The target was an ImmA/IrrE family metallo-endopeptidase from Corynebacterium: MLTIDNLEDLAISLGVTLCTHVGGKKGLWNTPRRAISIRRGLHPVAHLCTLAHEVGHAALGHDSAAVGWWRAKQELAANRWAARQLITIEEYAAAERVHPSLSGVAHELGVTVFMVEAWQEMYQSGTYARFLMDA

The starting design was an 82-residue minibinder: STREELKARLRELKEAYPVEKLFPDSRNAIVLSDAELREFAREAGYSEDWMDEDDDDDFLENLSDDELRSYLDELERKAAAQ

The site spanned the target's strands around T20, L28 and S37, the neighboring loops carrying K26, H43 and S64, and nearby helices. A computer model supplied every structure and binding outcome here, and nothing was measured. Each step added mutations to the best design so far, called the template.

## Step 1: P18->A and A44->G

Given P18->A and A44->G, the complex was predicted to be about as stable as before, so the template stayed. Binder loop position 18 had no steady contact either way. In the binder's second helix, glycine gave up alanine's packing against target N30 but kept the backbone hydrogen bonds to target S64 and A65, which need no side chain.

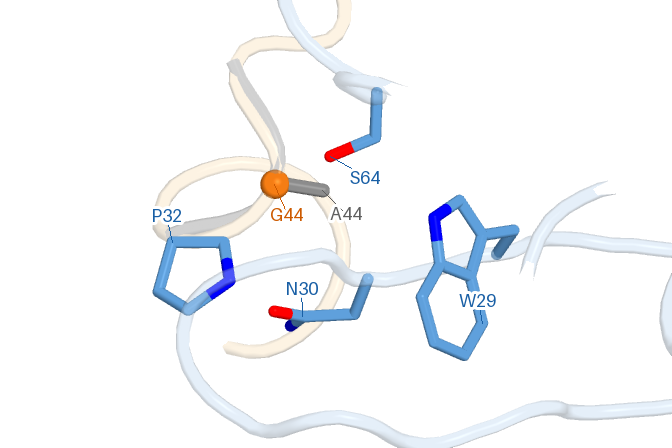
A44->G beside target N30 and S64, with the old side chain gray, the new residue orange and target residues blue. Only one of the repeated predictions is pictured each time, with dashes for its possible hydrogen bonds; the description keeps to bonds found in a majority of the models.

## Step 2: F40->Y and E53->W

The F40->Y and E53->W variant was predicted to bind far worse. Binder F40, in the second helix, had nestled against target L28, N30, R33, A35 and S37. Tyrosine lost the packing with N30 and S37, perhaps because its hydroxyl fit poorly. The bulky loop tryptophan, now against target K25, may also have contributed.

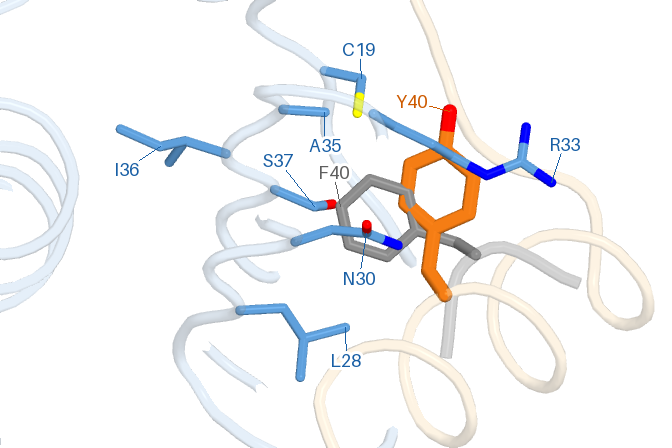
F40->Y among target L28, N30, R33, A35 and S37.

## Step 3: F40->E and E43->F

With F40->E and E43->F in place, predicted binding fell. Binder E43 had formed a hydrogen bond with target N30 and a salt bridge with target R33. The new E40 took over both, while F43 leaned on R33. The broad packing at position 40 vanished, however, suggesting that polar bonds were a poor substitute for the ring.

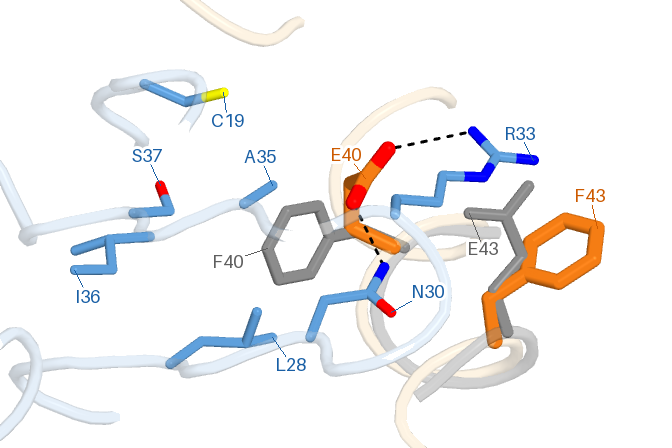
F40->E and E43->F near target L28, N30 and R33.

## Step 4: R27->N and F40->R

The modelled interaction lost a great deal of strength with R27->N and F40->R. The mutations removed a binder loop arginine that had paired with target D9 and put a charge in place of the well-packed ring. The variant could not be placed reliably on the target, so its contacts were unknown.

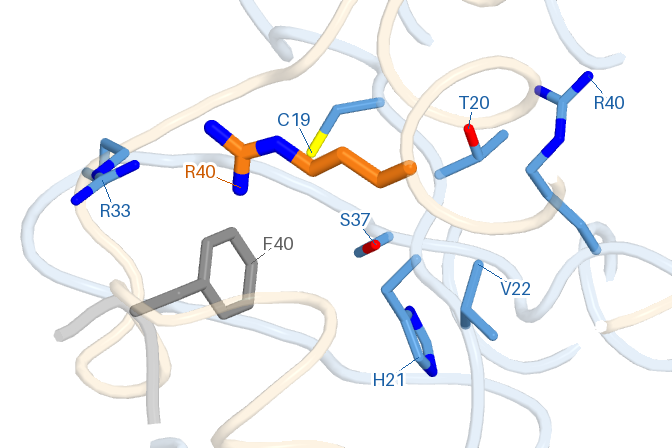
F40->R, with the variant overlaid on the template's pose, near target H21, R33 and S37.

## Step 5: L22->K and E43->R

Computed affinity after L22->K and E43->R turned out much lower. Binder loop position 22 went from no steady contact to grazing target R40. At binder position 43, the salt bridge to target R33 gave way to two positive charges close together, making repulsion a plausible cause.

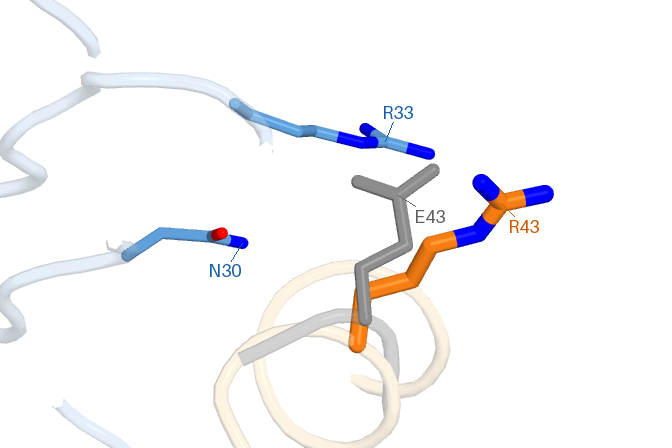
E43->R beside target N30 and R33.

## Step 6: E53->I and L60->F

For the E53->I and L60->F variant, predicted binding was on par with the template, and neither mutation was kept. Both lay in the binder's loop after the second helix. Position 53 remained at the fringe near target G24, and phenylalanine rested against target H43 as leucine had, with no new partner for its larger surface.

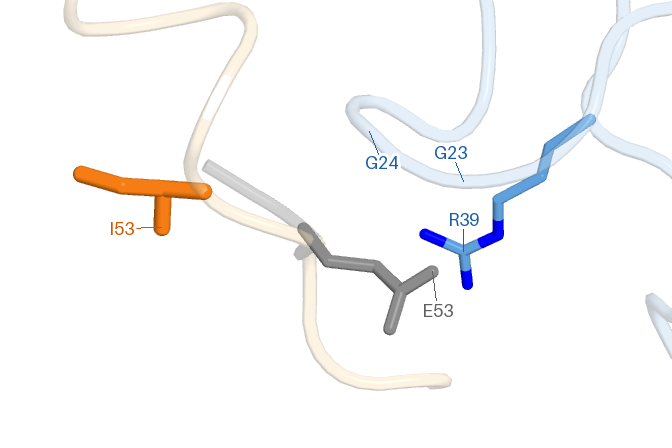
E53->I near target G23, G24 and R39.

## Step 7: F40->R and L75->D

Once the binder acquired F40->R and L75->D, the complex was expected to be far less stable. As in step 4, no trustworthy pose emerged, which cast suspicion on the shared arginine, a positive charge at a position next to target R33. Binder L75 had no steady target contact, but aspartate there could have destabilized the third helix.

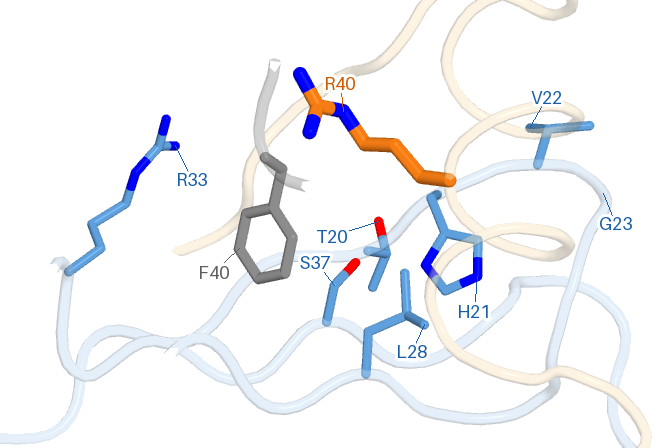
F40->R, with the variant superimposed on the template's pose, near target L28, R33 and S37.

## Step 8: I30->V and E39->K

The I30->V and E39->K variant was predicted to bind about the same and was set aside. In the binder's loop, the shorter valine lost contact with target C19 but preserved the backbone hydrogen bonds to target T20. Binder position 39 only brushed target R33 with either charge, which may explain why this reversal was tolerated.

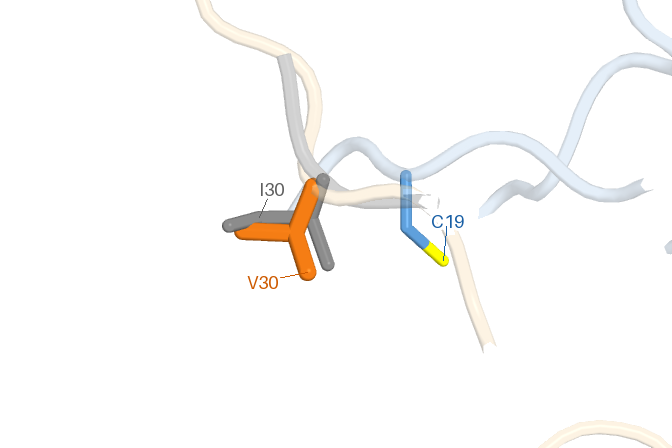
I30->V beside target C19.

## Step 9: E20->D and Y71->L

With E20->D and Y71->L in place, computed binding stayed level. Both binder residues had been marginal to the interface. Now D20, in a loop, formed a salt bridge with target R40, and L71, in the third helix, packed against target H43. Contacts also came and went elsewhere, and the template was unchanged.

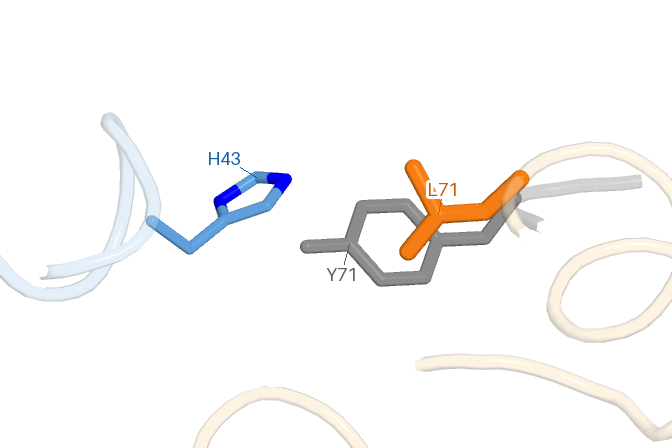
Y71->L beside target H43, with the old binder overlaid on the new pose.

## Step 10: A44->G and F59->Y

The modelled interaction gained strength with A44->G and F59->Y, and this variant became the template. Glycine again kept the backbone bonds to target S64 and A65. In the binder's loop, tyrosine retained phenylalanine's packing with target H43 and V45 but lost T112. Elsewhere, binder V19, F40 and D54 picked up target R40, I36 and G23, respectively.

Since A44->G had brought no gain in step 1, tyrosine was a tempting explanation. Neither mutation was tried alone, though, and their own contacts did not account for the improvement.

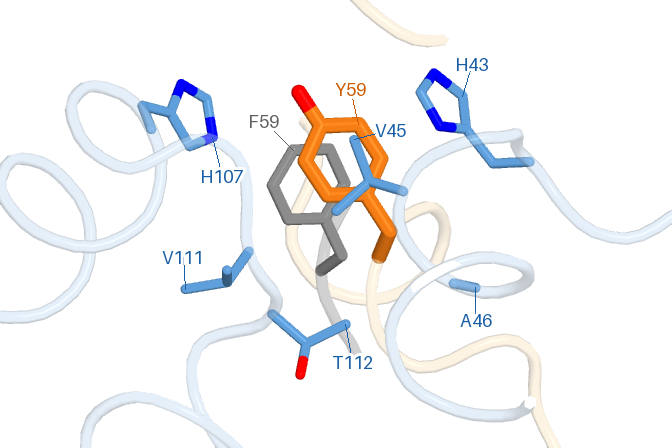
F59->Y near target H43, V45 and T112.

## Step 11: L32->Q and D56->F

Predicted affinity following L32->Q and D56->F was far lower. Binder L32 had covered target C19 and H21; the polar glutamine lost H21 while hydrogen bonding to target S37. In the binder's acidic loop, position 56 lost its backbone bond to target K26 and merely skimmed R39. The binder also shifted on the target, and either loss could have been responsible.

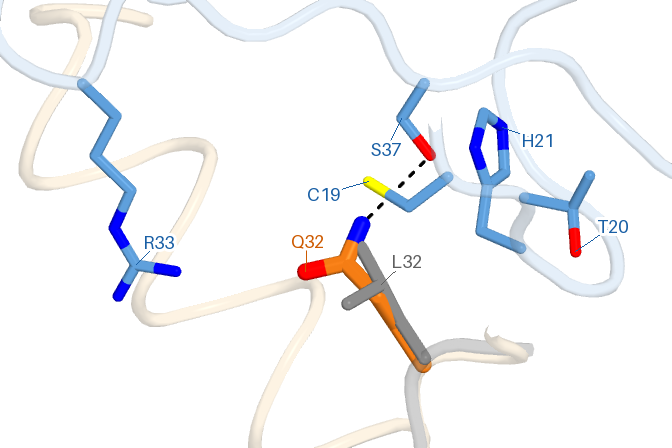
L32->Q among target C19, T20, H21 and S37.

## Step 12: D57->N and D58->H

For the D57->N and D58->H variant, modelled binding was weaker than the template's. Binder D57 had touched target L42 and hydrogen bonded to the backbone of H43, whereas asparagine hardly reached H43. Histidine lost both D58's salt bridge to target K26 and its packing with T112. Removing two negative charges probably loosened the loop's hold on this basic surface.

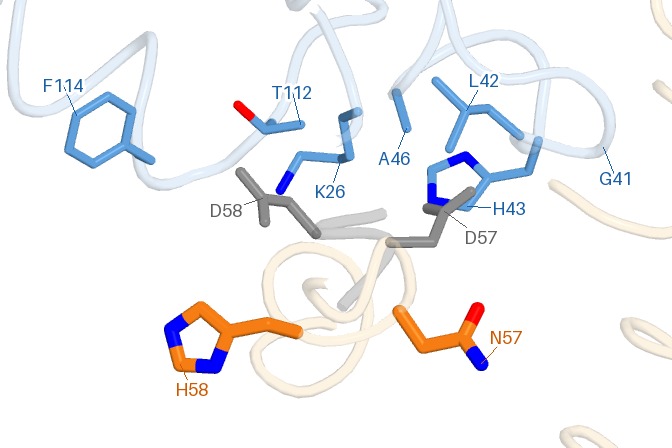
D57->N and D58->H near target K26, L42, H43 and T112.

## Step 13: P24->G and I30->V

Given P24->G and I30->V, the complex was predicted to be about as stable as before, and the template stood. Binder loop position 24 lost only a glancing contact with target R40. Valine again kept the backbone pairing with target T20, this time also touching C19. The backbone at position 30 seemed to matter more than the choice between these similar side chains.

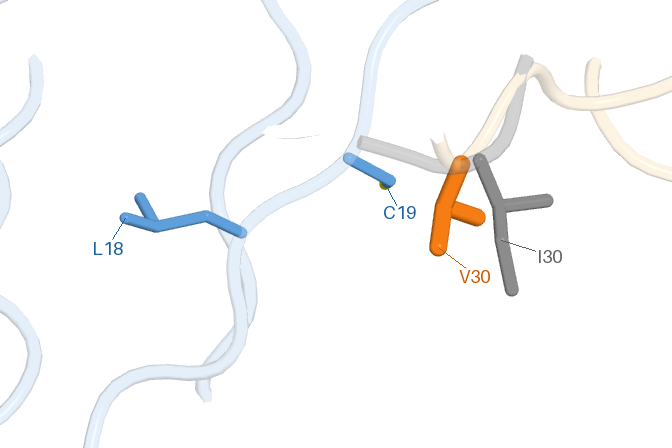
I30->V beside target L18 and C19.

## Step 14: G44->N and D54->W

The G44->N and D54->W variant was predicted to bind worse. Asparagine touched target N30 and hydrogen bonded to S64, but glycine's backbone bonds to S64 and A65 disappeared. In the acidic loop, tryptophan lay against target G23 and G24 without aspartate's hydrogen bond to G24. Added bulk apparently did not repay the lost bonds.

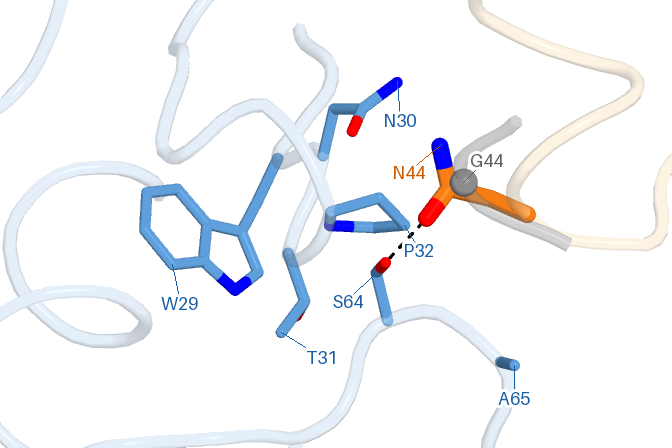
G44->N near target N30, S64 and A65.

## Step 15: D25->R and D55->P

With D25->R and D55->P in place, computed binding fell. Binder D55 had been a hub, with salt bridges to target K26 and R39 and hydrogen bonds to the backbone of G24 and K26. Proline, lacking both a charge and a backbone NH, kept only a backbone bond to R39. That loss likely outweighed the new contacts of the once peripheral binder position 25 with target I4 and H47.

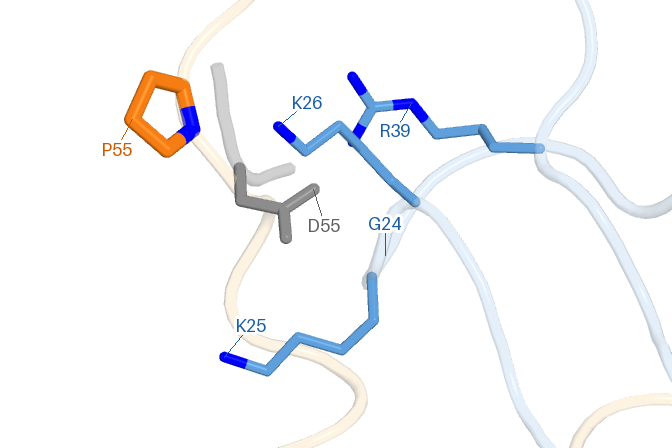
D55->P among target G24, K25, K26 and R39.

## Step 16: E43->D and G44->A

The modelled interaction lost strength with E43->D and G44->A. Aspartate kept the salt bridge to target R33, and alanine kept its backbone bonds while regaining contact with target N30. These local contacts did not explain the drop. The pose shifted, however, and binder F40 lost target I36, possibly in response to the shorter acid or the restored methyl group.

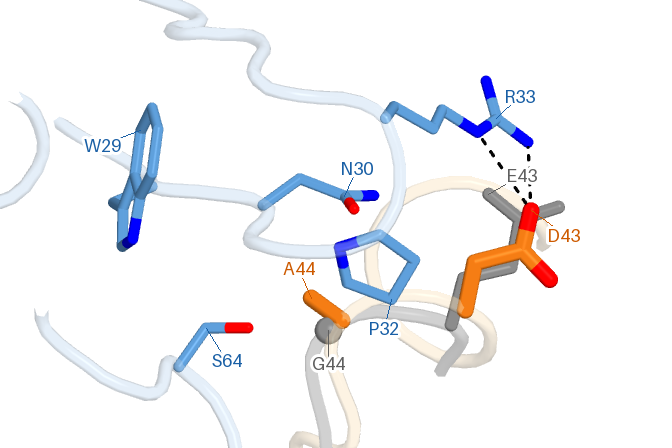
E43->D and G44->A near target N30, R33 and S64.

## Step 17: S26->D and A29->V

Computed affinity after S26->D and A29->V turned out higher, and both loop mutations joined the template. Binder A29 had scarcely reached the target strand, whereas valine packed against its L18, C19 and T20. Branched, hydrophobic valine suits an extended backbone, making it the likelier contributor. Binder position 26 went from grazing target E8 to no steady contact, though an indirect effect remained possible.

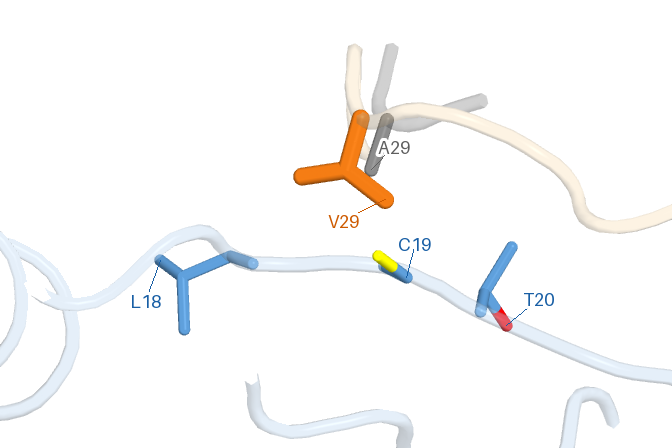
A29->V beside target L18, C19 and T20.

## Step 18: E20->F and W50->Y

For the E20->F and W50->Y variant, predicted binding was much weaker than the template's. Binder loop residue W50 had spanned target K25 and L28. The smaller tyrosine kept K25 and added a backbone bond to it, but lost L28. Binder position 20 gave up only a faint contact with target R40, so the missing tryptophan surface was the more obvious suspect.

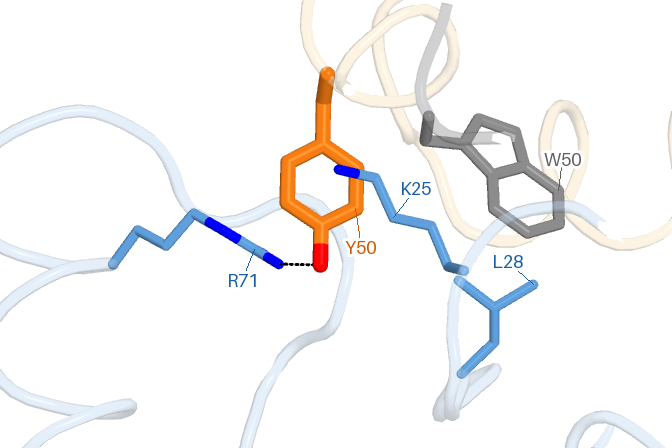
W50->Y near target K25, L28 and R71, with the old binder overlaid on the new pose.

## The final design

The best design came from step 17 and carried S26->D, A29->V, A44->G and F59->Y. It was predicted to bind far better than the starting design.

Its sequence was: STREELKARLRELKEAYPVEKLFPDDRNVIVLSDAELREFAREGGYSEDWMDEDDDDDYLENLSDDELRSYLDELERKAAAQ

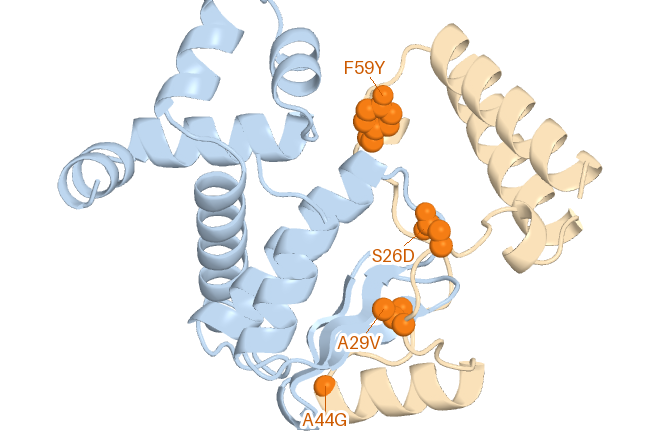
The final complex, with the target pale blue, the binder pale orange and side chains that differ from the start as orange spheres.

## What this target wants

Because mutations came in pairs, the preferences at single positions were inferences. Along target L18 to H21, the predictions favored a binder loop with hydrophobic V29 and L32, and with backbone bonds from positions 30 and 32 to target T20. Isoleucine and valine both served at 30.

Around target L28 and R33, they favored binder phenylalanine at 40, glutamate at 43 and tryptophan at 50, with glycine at 44 presenting its backbone to target S64 and A65. Facing target K26, R39 and their neighbors, they favored the binder's run of aspartates from 54 to 58, followed by tyrosine at 59 against target H43 and V45.

The predictions argued against a charge or hydroxyl at binder position 40, a positive charge at 43, a polar residue at 32, bulk at 44, a smaller ring at 50 and the loss of those aspartates. Peripheral positions such as 18, 24 and 39 tolerated the changes tried.